# Nanobody mutations against a carboxymuconolactone decarboxylase-like protein

The target is a carboxymuconolactone decarboxylase-like domain-containing protein from Alphaproteobacteria.

Target sequence: MKSSQYDKGIKKRKKVLGIKYVNKTIKNKNIFNEDFQNYIIINCWDKVWNNKFLSDKQKSFNTLCILAATNKWEEFKLHLEGALNNNCNLNELKELFLQISLYCGVPTGNECFKHSLSFFKEKKINIYKEMKES

Starting nanobody, numbered sequentially along its chain: QVQLQESGGGLVEAGGSLRLSCLGSGLISRIRTYGWFRQAPGKEREFVASIKRFSEDTNYADSVKGRFTISRDNAKNTVYLQMSSLKPEDTAVYYCAGLTANKRMVWGQGTQVTVSS

Here is the predicted structure of the unmutated complex.
């Protein structure tokens, strides 16, 4: 029986990380990884990401900080896309990375900028237009 | 501000195809979702398709699924609506729209699509 926690977690994961990515993870489930994937969906995406006091935007900022501090750069790029989906903008991300640099050191900050610029290039994001202030 | 300008409308025979373009200019960083809406004479404006600016997530109205494709080119700040298998009931003014992070809608001026039988 699929639990309502699983269904809620899948819905939230799709909202944050995108439908295409999540459908790929479902398609790639197998006997070896399915317990881990089910654990993630229920405990991360339902139990934590569906908590109401922190917005999805704030959760994305928090996640990026944690991933940068722990050097999880593949996951950082995944959640960078998620942050853009949660209405984070490039000016806010720049300030976040400056704060990371202060508390985690300049080398960690340098990685944040490097991986993010690589991601923006891959997605053909025009950083000059995106950072234009209103 | 953000400005949206549609192009590509016109007269086409039933069964034909047409591609609409929507050029975004100004403070496009405010837009999170692009969409196409349409309004036939005497009817309310209705949703046609949408695409998120930073992901490949798309949505379509049931009446156009399988016939219309929305796409975008971030480098050109342009959104497209490829329309195929056009029917007379697709005749309408088509509007490009942008939804901001603050849930406000920005609209283009519209482009007329007329499908003759």
């Amino acid at each position: 029986m699929k639990s309502s926690q699983y269904d809620k977690g899948i819905k939230k994961r799709k909202k944050v990380l995108g439908i295409k990515y999540v459908n790929k993870t479902i398609k790639n489930k197998n006997i070896f990884n399915e317990d881990f994937q089910n654990y993630i969906i229920i405990n991360c995406w339902d139990k934590v990401w569906n908590n109401k006091f922190l917005s999805d935007k704030q959760k994305s900022f928090n996640t990026l900080c944690i991933l940068a501090a722990t050097n999880k750069w593949e996951e950082f790029k995944l959640h960078l896309e998620g942050a853009l989906n949660n209405n984070c903008n490039l000016n806010e991300l720049k300030e976040l990375f400056l704060q990371i640099s202060l508390y985690c050191g300049v080398p960690t900050g340098n990685e944040c900028f490097k991986h993010s610029l690589s991601f923006f290039k891959e997605k053909k994001i025009n950083i000059y237009k995106e950072m234009k202030e209103s | 501000q953000v400005q949206l300008q549609e192009s590509g409308g016109g007269l086409v025979e039933a069964g034909g195809s047409l591609r609409l373009s929507c050029l975004g200019s100004g403070l496009i960083s405010r837009i999170r979702t692009y969409g196409w809406f349409r309004q036939a004479p005497g009817k309310e404006r209705e949703f046609v398709a949408s695409i998120k600016r930073f992901s490949e997530d798309t949505n379509y109205a049931d009446s156009v699924k399988g016939r219309f494709t929305i796409s975008r080119d971030n480098a050109k700040n342009t959104v497209y609506l490829q329309m195929s298998s056009l029917k007379p009931e697709d005749t309408a003014v088509y509007y490009c729209a942008g939804l901001t992070a603050n849930k406000r809608m920005v609209w283009g001026q519209g482009t007329q699509v007329t499908v003759s039988s």

Every structure and binding outcome here comes from computational prediction rather than measurement.

## Candidate 1

Q: What does S29Y, in the binder's CDR1, do to the starting design?

A: It is computed to be unfavorable. The serine rests against target E130, while the tyrosine variant cannot be placed reliably on the target. The ring may fit poorly here, though that is only an inference.

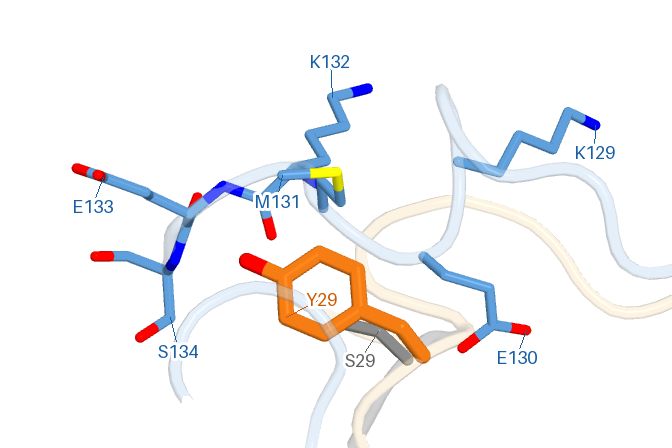
S29Y laid onto the earlier pose near target K129 to S134, with the old side chain gray, the new one orange and target residues blue. Only one of the repeated predictions is pictured each time, with dashes for its possible hydrogen bonds; the text follows the consensus of the predictions, so the two can differ.

## Candidate 2

Q: What if the binder's CDR1 takes the charge reversal R32E?

A: The computed effect is unfavorable. The arginine lies against target N87 and hydrogen-bonds to its side chain and backbone. Glutamate is shorter and cannot donate hydrogen bonds, a plausible cause, although its own position is uncertain.

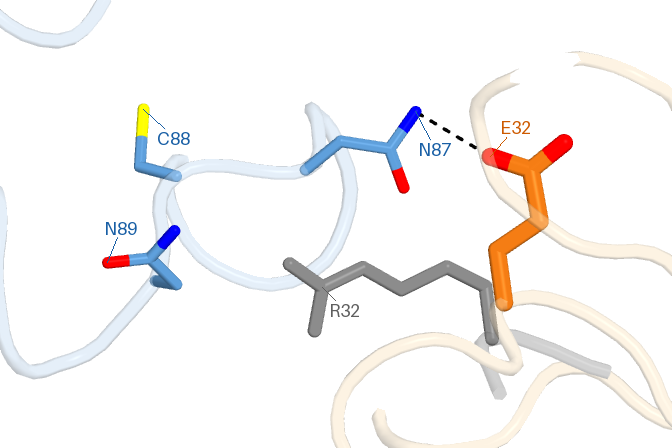
R32E beside target N87, C88 and N89.

## Candidate 3

Q: How does the binder fare with S29H?

A: This mutation is computed to be neutral and is not kept. Serine's contact with target E130 has no dependable counterpart to examine, because the histidine variant's placement is doubtful. The contacts cannot say why this ring fares better than tyrosine.

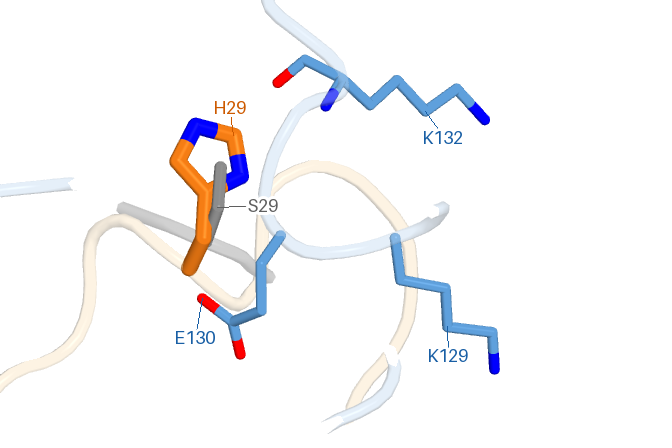
S29H near target K129, E130 and K132.

## Candidate 4

Q: Does K52R, which keeps a positive charge in the binder's CDR2, make a difference?

A: It is computed to be favorable and becomes the best design so far. Lysine only grazes target K15, whereas arginine hydrogen-bonds to that residue's backbone and leans on target N85. Its broad guanidinium group probably reaches a carbonyl that lysine serves poorly.

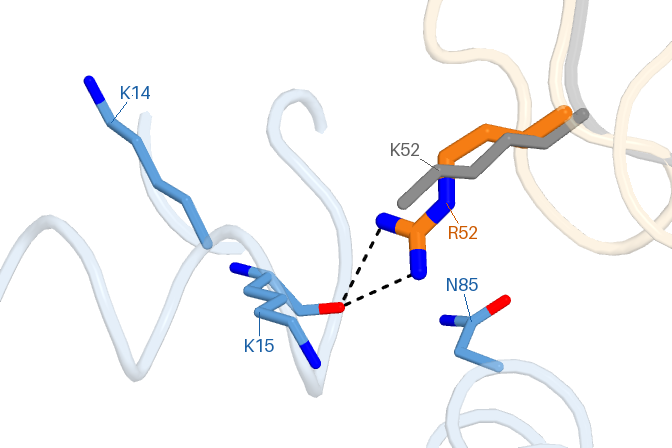
K52R with target K14, K15 and N85.

## Candidate 5

Q: With R52 in place, what follows from D57I in the binder's CDR2?

A: The result is computed to be strongly unfavorable. The aspartate sits against target G18 and I19 and hydrogen-bonds to the I19 backbone. Isoleucine's side chain cannot make such a bond, which may contribute, but the variant has no trustworthy pose.

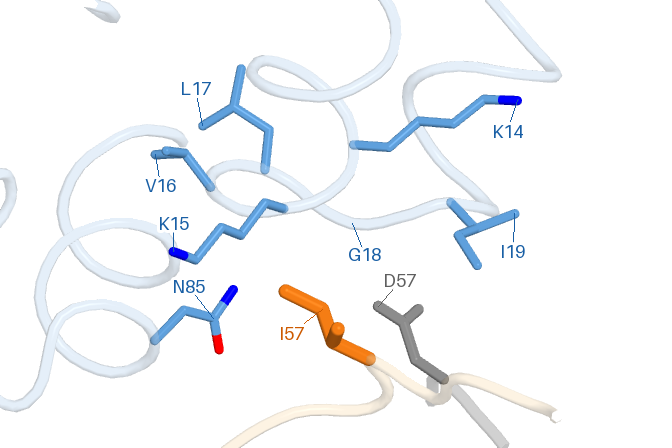
D57I near target K14 to I19 and N85.

## Candidate 6

Q: What comes of adding an acid to the binder's CDR2 with S55D?

A: The mutation is computed to be favorable and joins R52 in the best design so far. Serine scarcely reaches target E81 and N85, while aspartate hydrogen-bonds to N85.

Elsewhere, the backbones of binder I28 and S29 and the S29 side chain gain hydrogen bonds to target E133. Binder E56 loses its packing and salt bridge with target K20, and binder D57 leaves target G18. The benefit may therefore lie in how the whole nanobody settles.

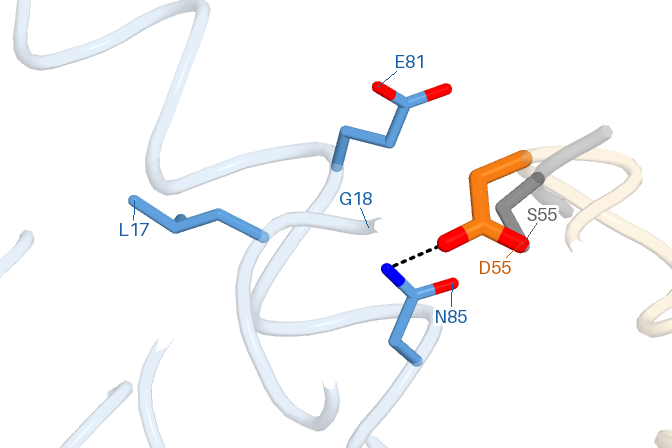
S55D with target L17, G18, E81 and N85.

## Candidate 7

Q: What happens when S29A removes a hydroxyl from the binder's CDR1?

A: The computed outcome is strongly unfavorable. S29 now touches target E130 and E133, bonding to E133 through both side chain and backbone. Losing the hydroxyl is a likely cost, though the alanine variant's placement is too uncertain to confirm it.

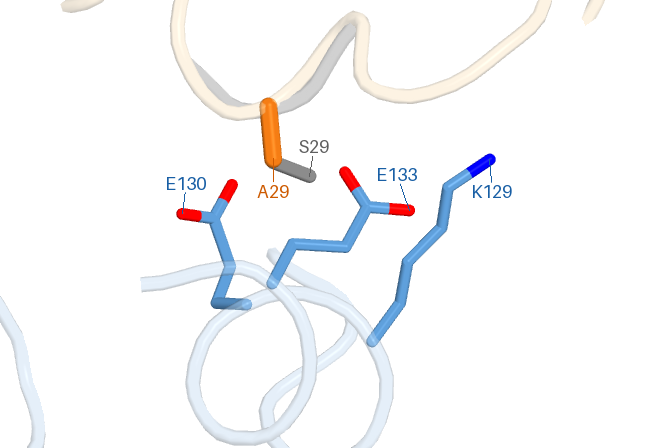
S29A laid onto the earlier pose near target K129, E130 and E133.

## Candidate 8

Q: And if F54Y adds a hydroxyl to the binder's CDR2?

A: The change is computed to be neutral, so F54 stays. Either ring lies against the hydrophobic target residues L84 and I125. Tyrosine also touches and hydrogen-bonds to target E130, but binder R32 loses its bond to target N87, so gain and loss may cancel.

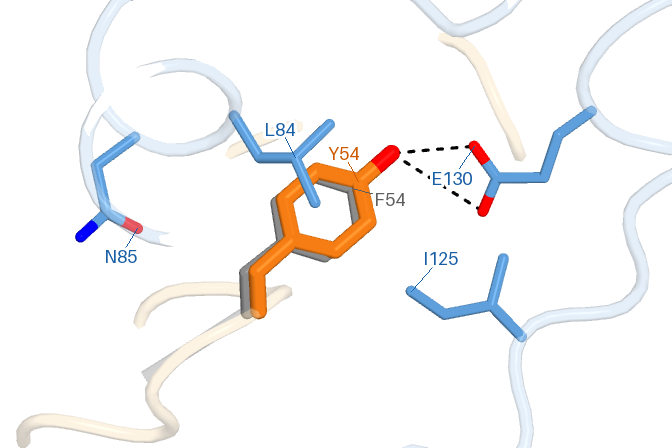
F54Y among target L84, N85, I125 and E130.

## Candidate 9

Q: How does the smaller, uncharged side chain of D57S perform in the binder?

A: It is computed to be strongly unfavorable. Serine touches target I19 just as aspartate does, so local contacts do not explain the drop. The visible loss is in CDR1, where the backbone of binder I28 no longer bonds to target E133.

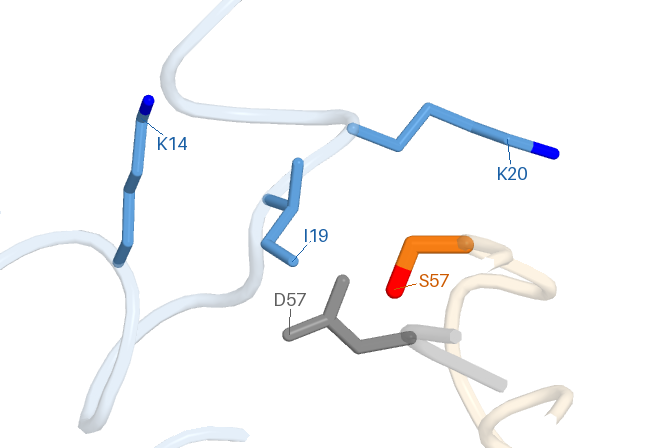
D57S near target K14, I19 and K20.

## Candidate 10

Q: What does S29A do when paired with K103G in the binder's CDR3?

A: Together they are computed to be unfavorable. Alanine keeps serine's packing against target E130 and E133 and the backbone bond to E133, but lacks the side-chain bond. Glycine gives up lysine's faint contact with target N87. The penalty is milder than for S29A alone, for reasons the contacts leave open.

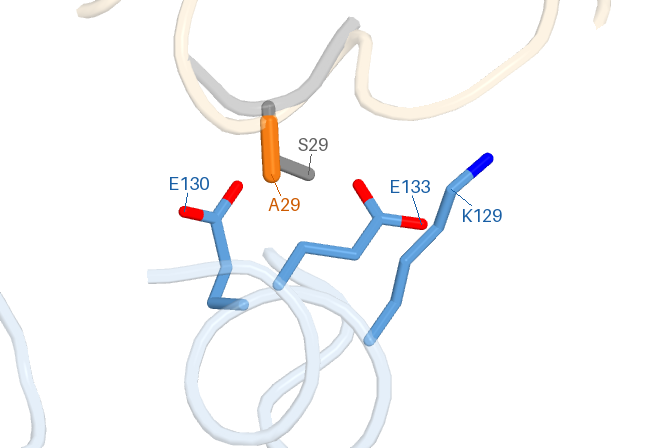
S29A with target K129, E130 and E133.

## Candidate 11

Q: What about a hydrophobic ring in the binder's CDR1, through S29F?

A: The computed effect is unfavorable. Phenylalanine spreads over target K129, E130 and E133, but serine's hydrogen bonds to E133 disappear, as does that of binder I28. Binder D57 regains contact with target G18 and a bond to the I19 backbone. Extra packing apparently cannot replace the polar hold on E133.

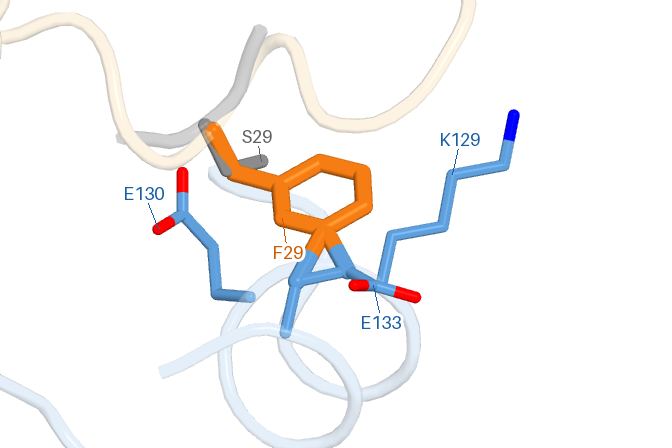
S29F against target K129, E130 and E133.

## Candidate 12

Q: How do S29E in the binder's CDR1 and R53F in its CDR2 fare together?

A: The pair is computed to be strongly unfavorable, and no reliable pose emerges. Glutamate replaces a hydrogen-bond donor beside the acidic target residues E130 and E133, inviting repulsion. Phenylalanine cannot maintain arginine's salt bridge to E130. Either mutation could be responsible.

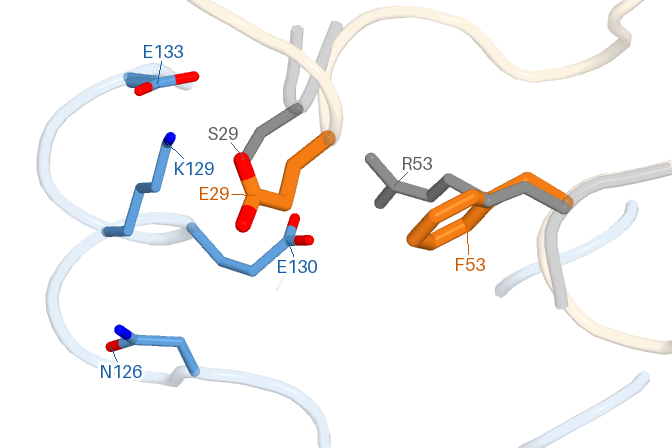
S29E and R53F laid onto the earlier pose near target N126, K129, E130 and E133.

## Candidate 13

Q: What does the binder's CDR1 make of R32L?

A: This mutation is computed to be unfavorable. Arginine here bonds to target N87 and the backbones of target L84 and C88, while leucine merely touches N87. Binder I28 and S29 also lose their bonds to target E133.

Binder L27 gains contact with target S134, and framework N74 bonds to the target K123 backbone, apparently without compensating. As with glutamate, the likely problem is the loss of a long hydrogen-bond donor.

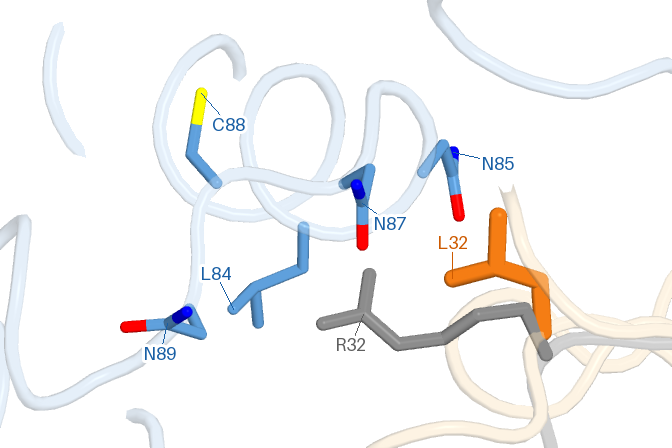
R32L near target L84, N85 and N87 to N89.

## Candidate 14

Q: What results from combining S29A with L99K in the binder's CDR3?

A: The combination is computed to be strongly unfavorable, with an uncertain pose. Alanine again removes the hydroxyl that bonds to target E133, while L99 has no consistent target contact to lose. S29A alone fares similarly, so the lysine's effect cannot be judged.

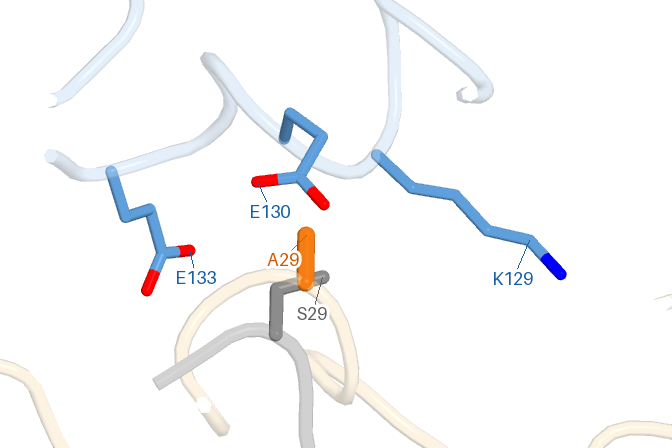
S29A near target K129, E130 and E133.

## Candidate 15

Q: What if the binder takes threonine in both CDR1 and CDR2, with I28T and D55T?

A: The computed outcome is neutral, and the pair is not kept. T28 preserves isoleucine's backbone bond to target E133. T55 trades aspartate's bond to target N85 for packing against target G18 and E81.

The backbone of binder G26 gains a bond to target K129, and binder D57 touches target G18 and bonds to the I19 backbone. These shifts may balance out.

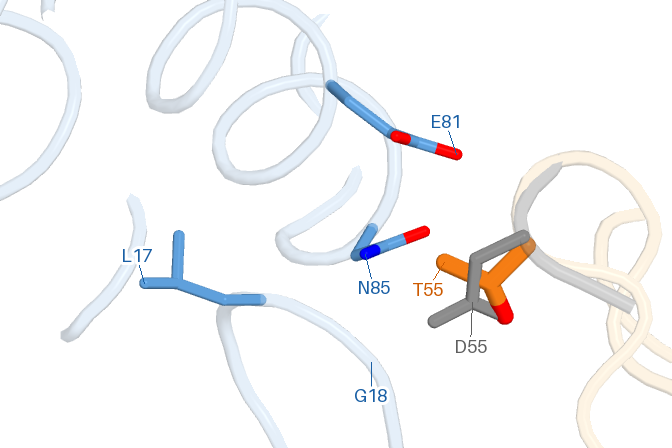
D55T with target L17, G18, E81 and N85.

## Candidate 16

Q: Does trimming a single carbon from the binder with I28V matter?

A: It is computed to be strongly unfavorable. I28 bonds to target E133 through its backbone, which valine could also do, yet this variant cannot be placed with confidence. The contacts offer no explanation.

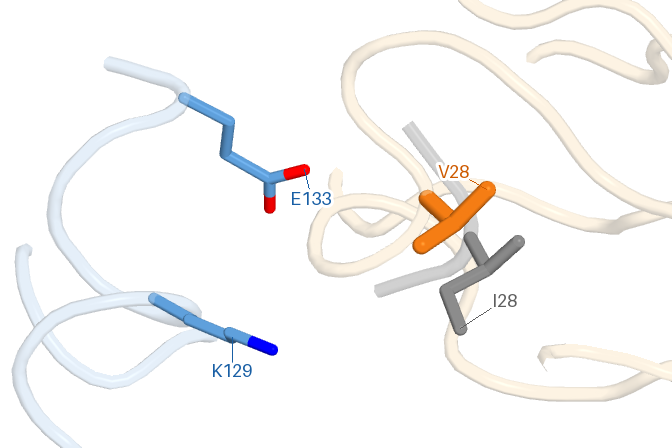
I28V near target K129 and E133.

## Candidate 17

Q: How does the binder respond to I28T and D57S together?

A: The pair is computed to be favorable and is carried into the best design so far. T28 retains the backbone bond to target E133, and S57 adds a bond to the target I19 backbone while still touching that residue. Binder G26 bonds to target K129 and binder S29 to target E130, although binder D55 loses its bond to target N85.

D57S alone is strongly unfavorable, so its effect depends on context. The G26 bond appears in both candidates containing T28, suggesting that threonine helps seat CDR1, but I28T is never tested alone.

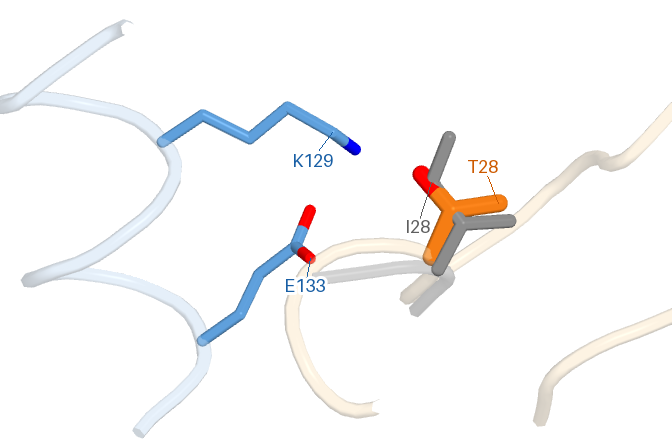
I28T with target K129 and E133.

## Candidate 18

Q: What does G26P do at the start of the binder's CDR1?

A: The computed result is strongly unfavorable. Glycine's backbone bonds to target K129, whereas proline makes no lasting contact. Binder T28 also loses its bond to target E133, and binder S29 lets go of target E130. Proline restricts the backbone and lacks an amide hydrogen, so it probably disturbs this whole stretch.

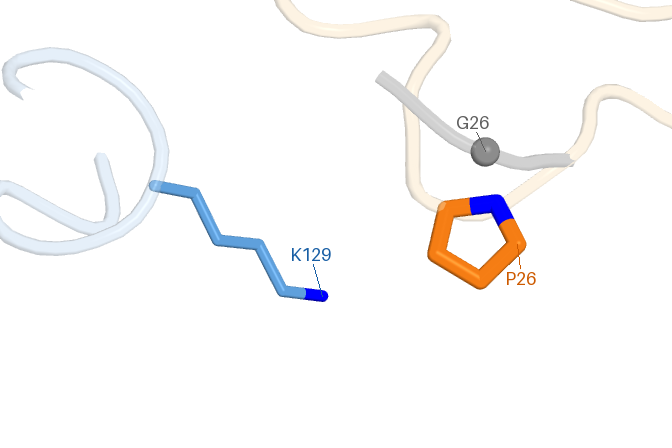
G26P near target K129, with the old binder laid onto the new pose.

## What the predictions favor

The best design overall is candidate 17, carrying I28T, K52R, S55D and D57S. It is computed to be much more favorable than the start, with a confidently modelled interface.

Final sequence: QVQLQESGGGLVEAGGSLRLSCLGSGLTSRIRTYGWFRQAPGKEREFVASIRRFDESTNYADSVKGRFTISRDNAKNTVYLQMSSLKPEDTAVYYCAGLTANKRMVWGQGTQVTVSS

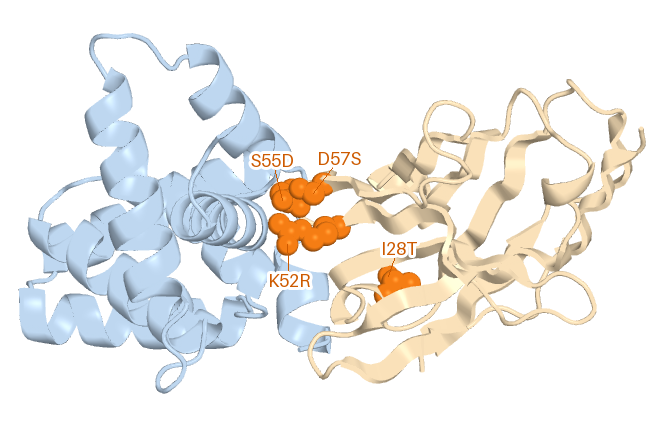
The final complex, with the target pale blue, the binder pale orange and side chains that differ from the start as orange spheres.

Along target K129, E130 and E133, the predictions favor a binder CDR1 rich in hydrogen bonds: flexible G26, T28 and the small hydroxyl of S29. Binder R53 adds a salt bridge to target E130.

They also favor arginines that reach the target backbone, with binder R32 at target L84 and C88, beside N87, and binder R52 at target K14 and K15. An aromatic ring at binder position 54, phenylalanine or tyrosine, covers target L84 and I125. Binder D55 sits against target E81 and N85, and binder S57 suits target I19 when accompanied by T28.

In the binder, the predictions argue against proline at 26, valine at 28, alanine, phenylalanine or tyrosine at 29, glutamate or leucine at 32, and isoleucine or an unaccompanied serine substitution at 57. They likewise disfavor placing an acid at 29 while removing the arginine at 53.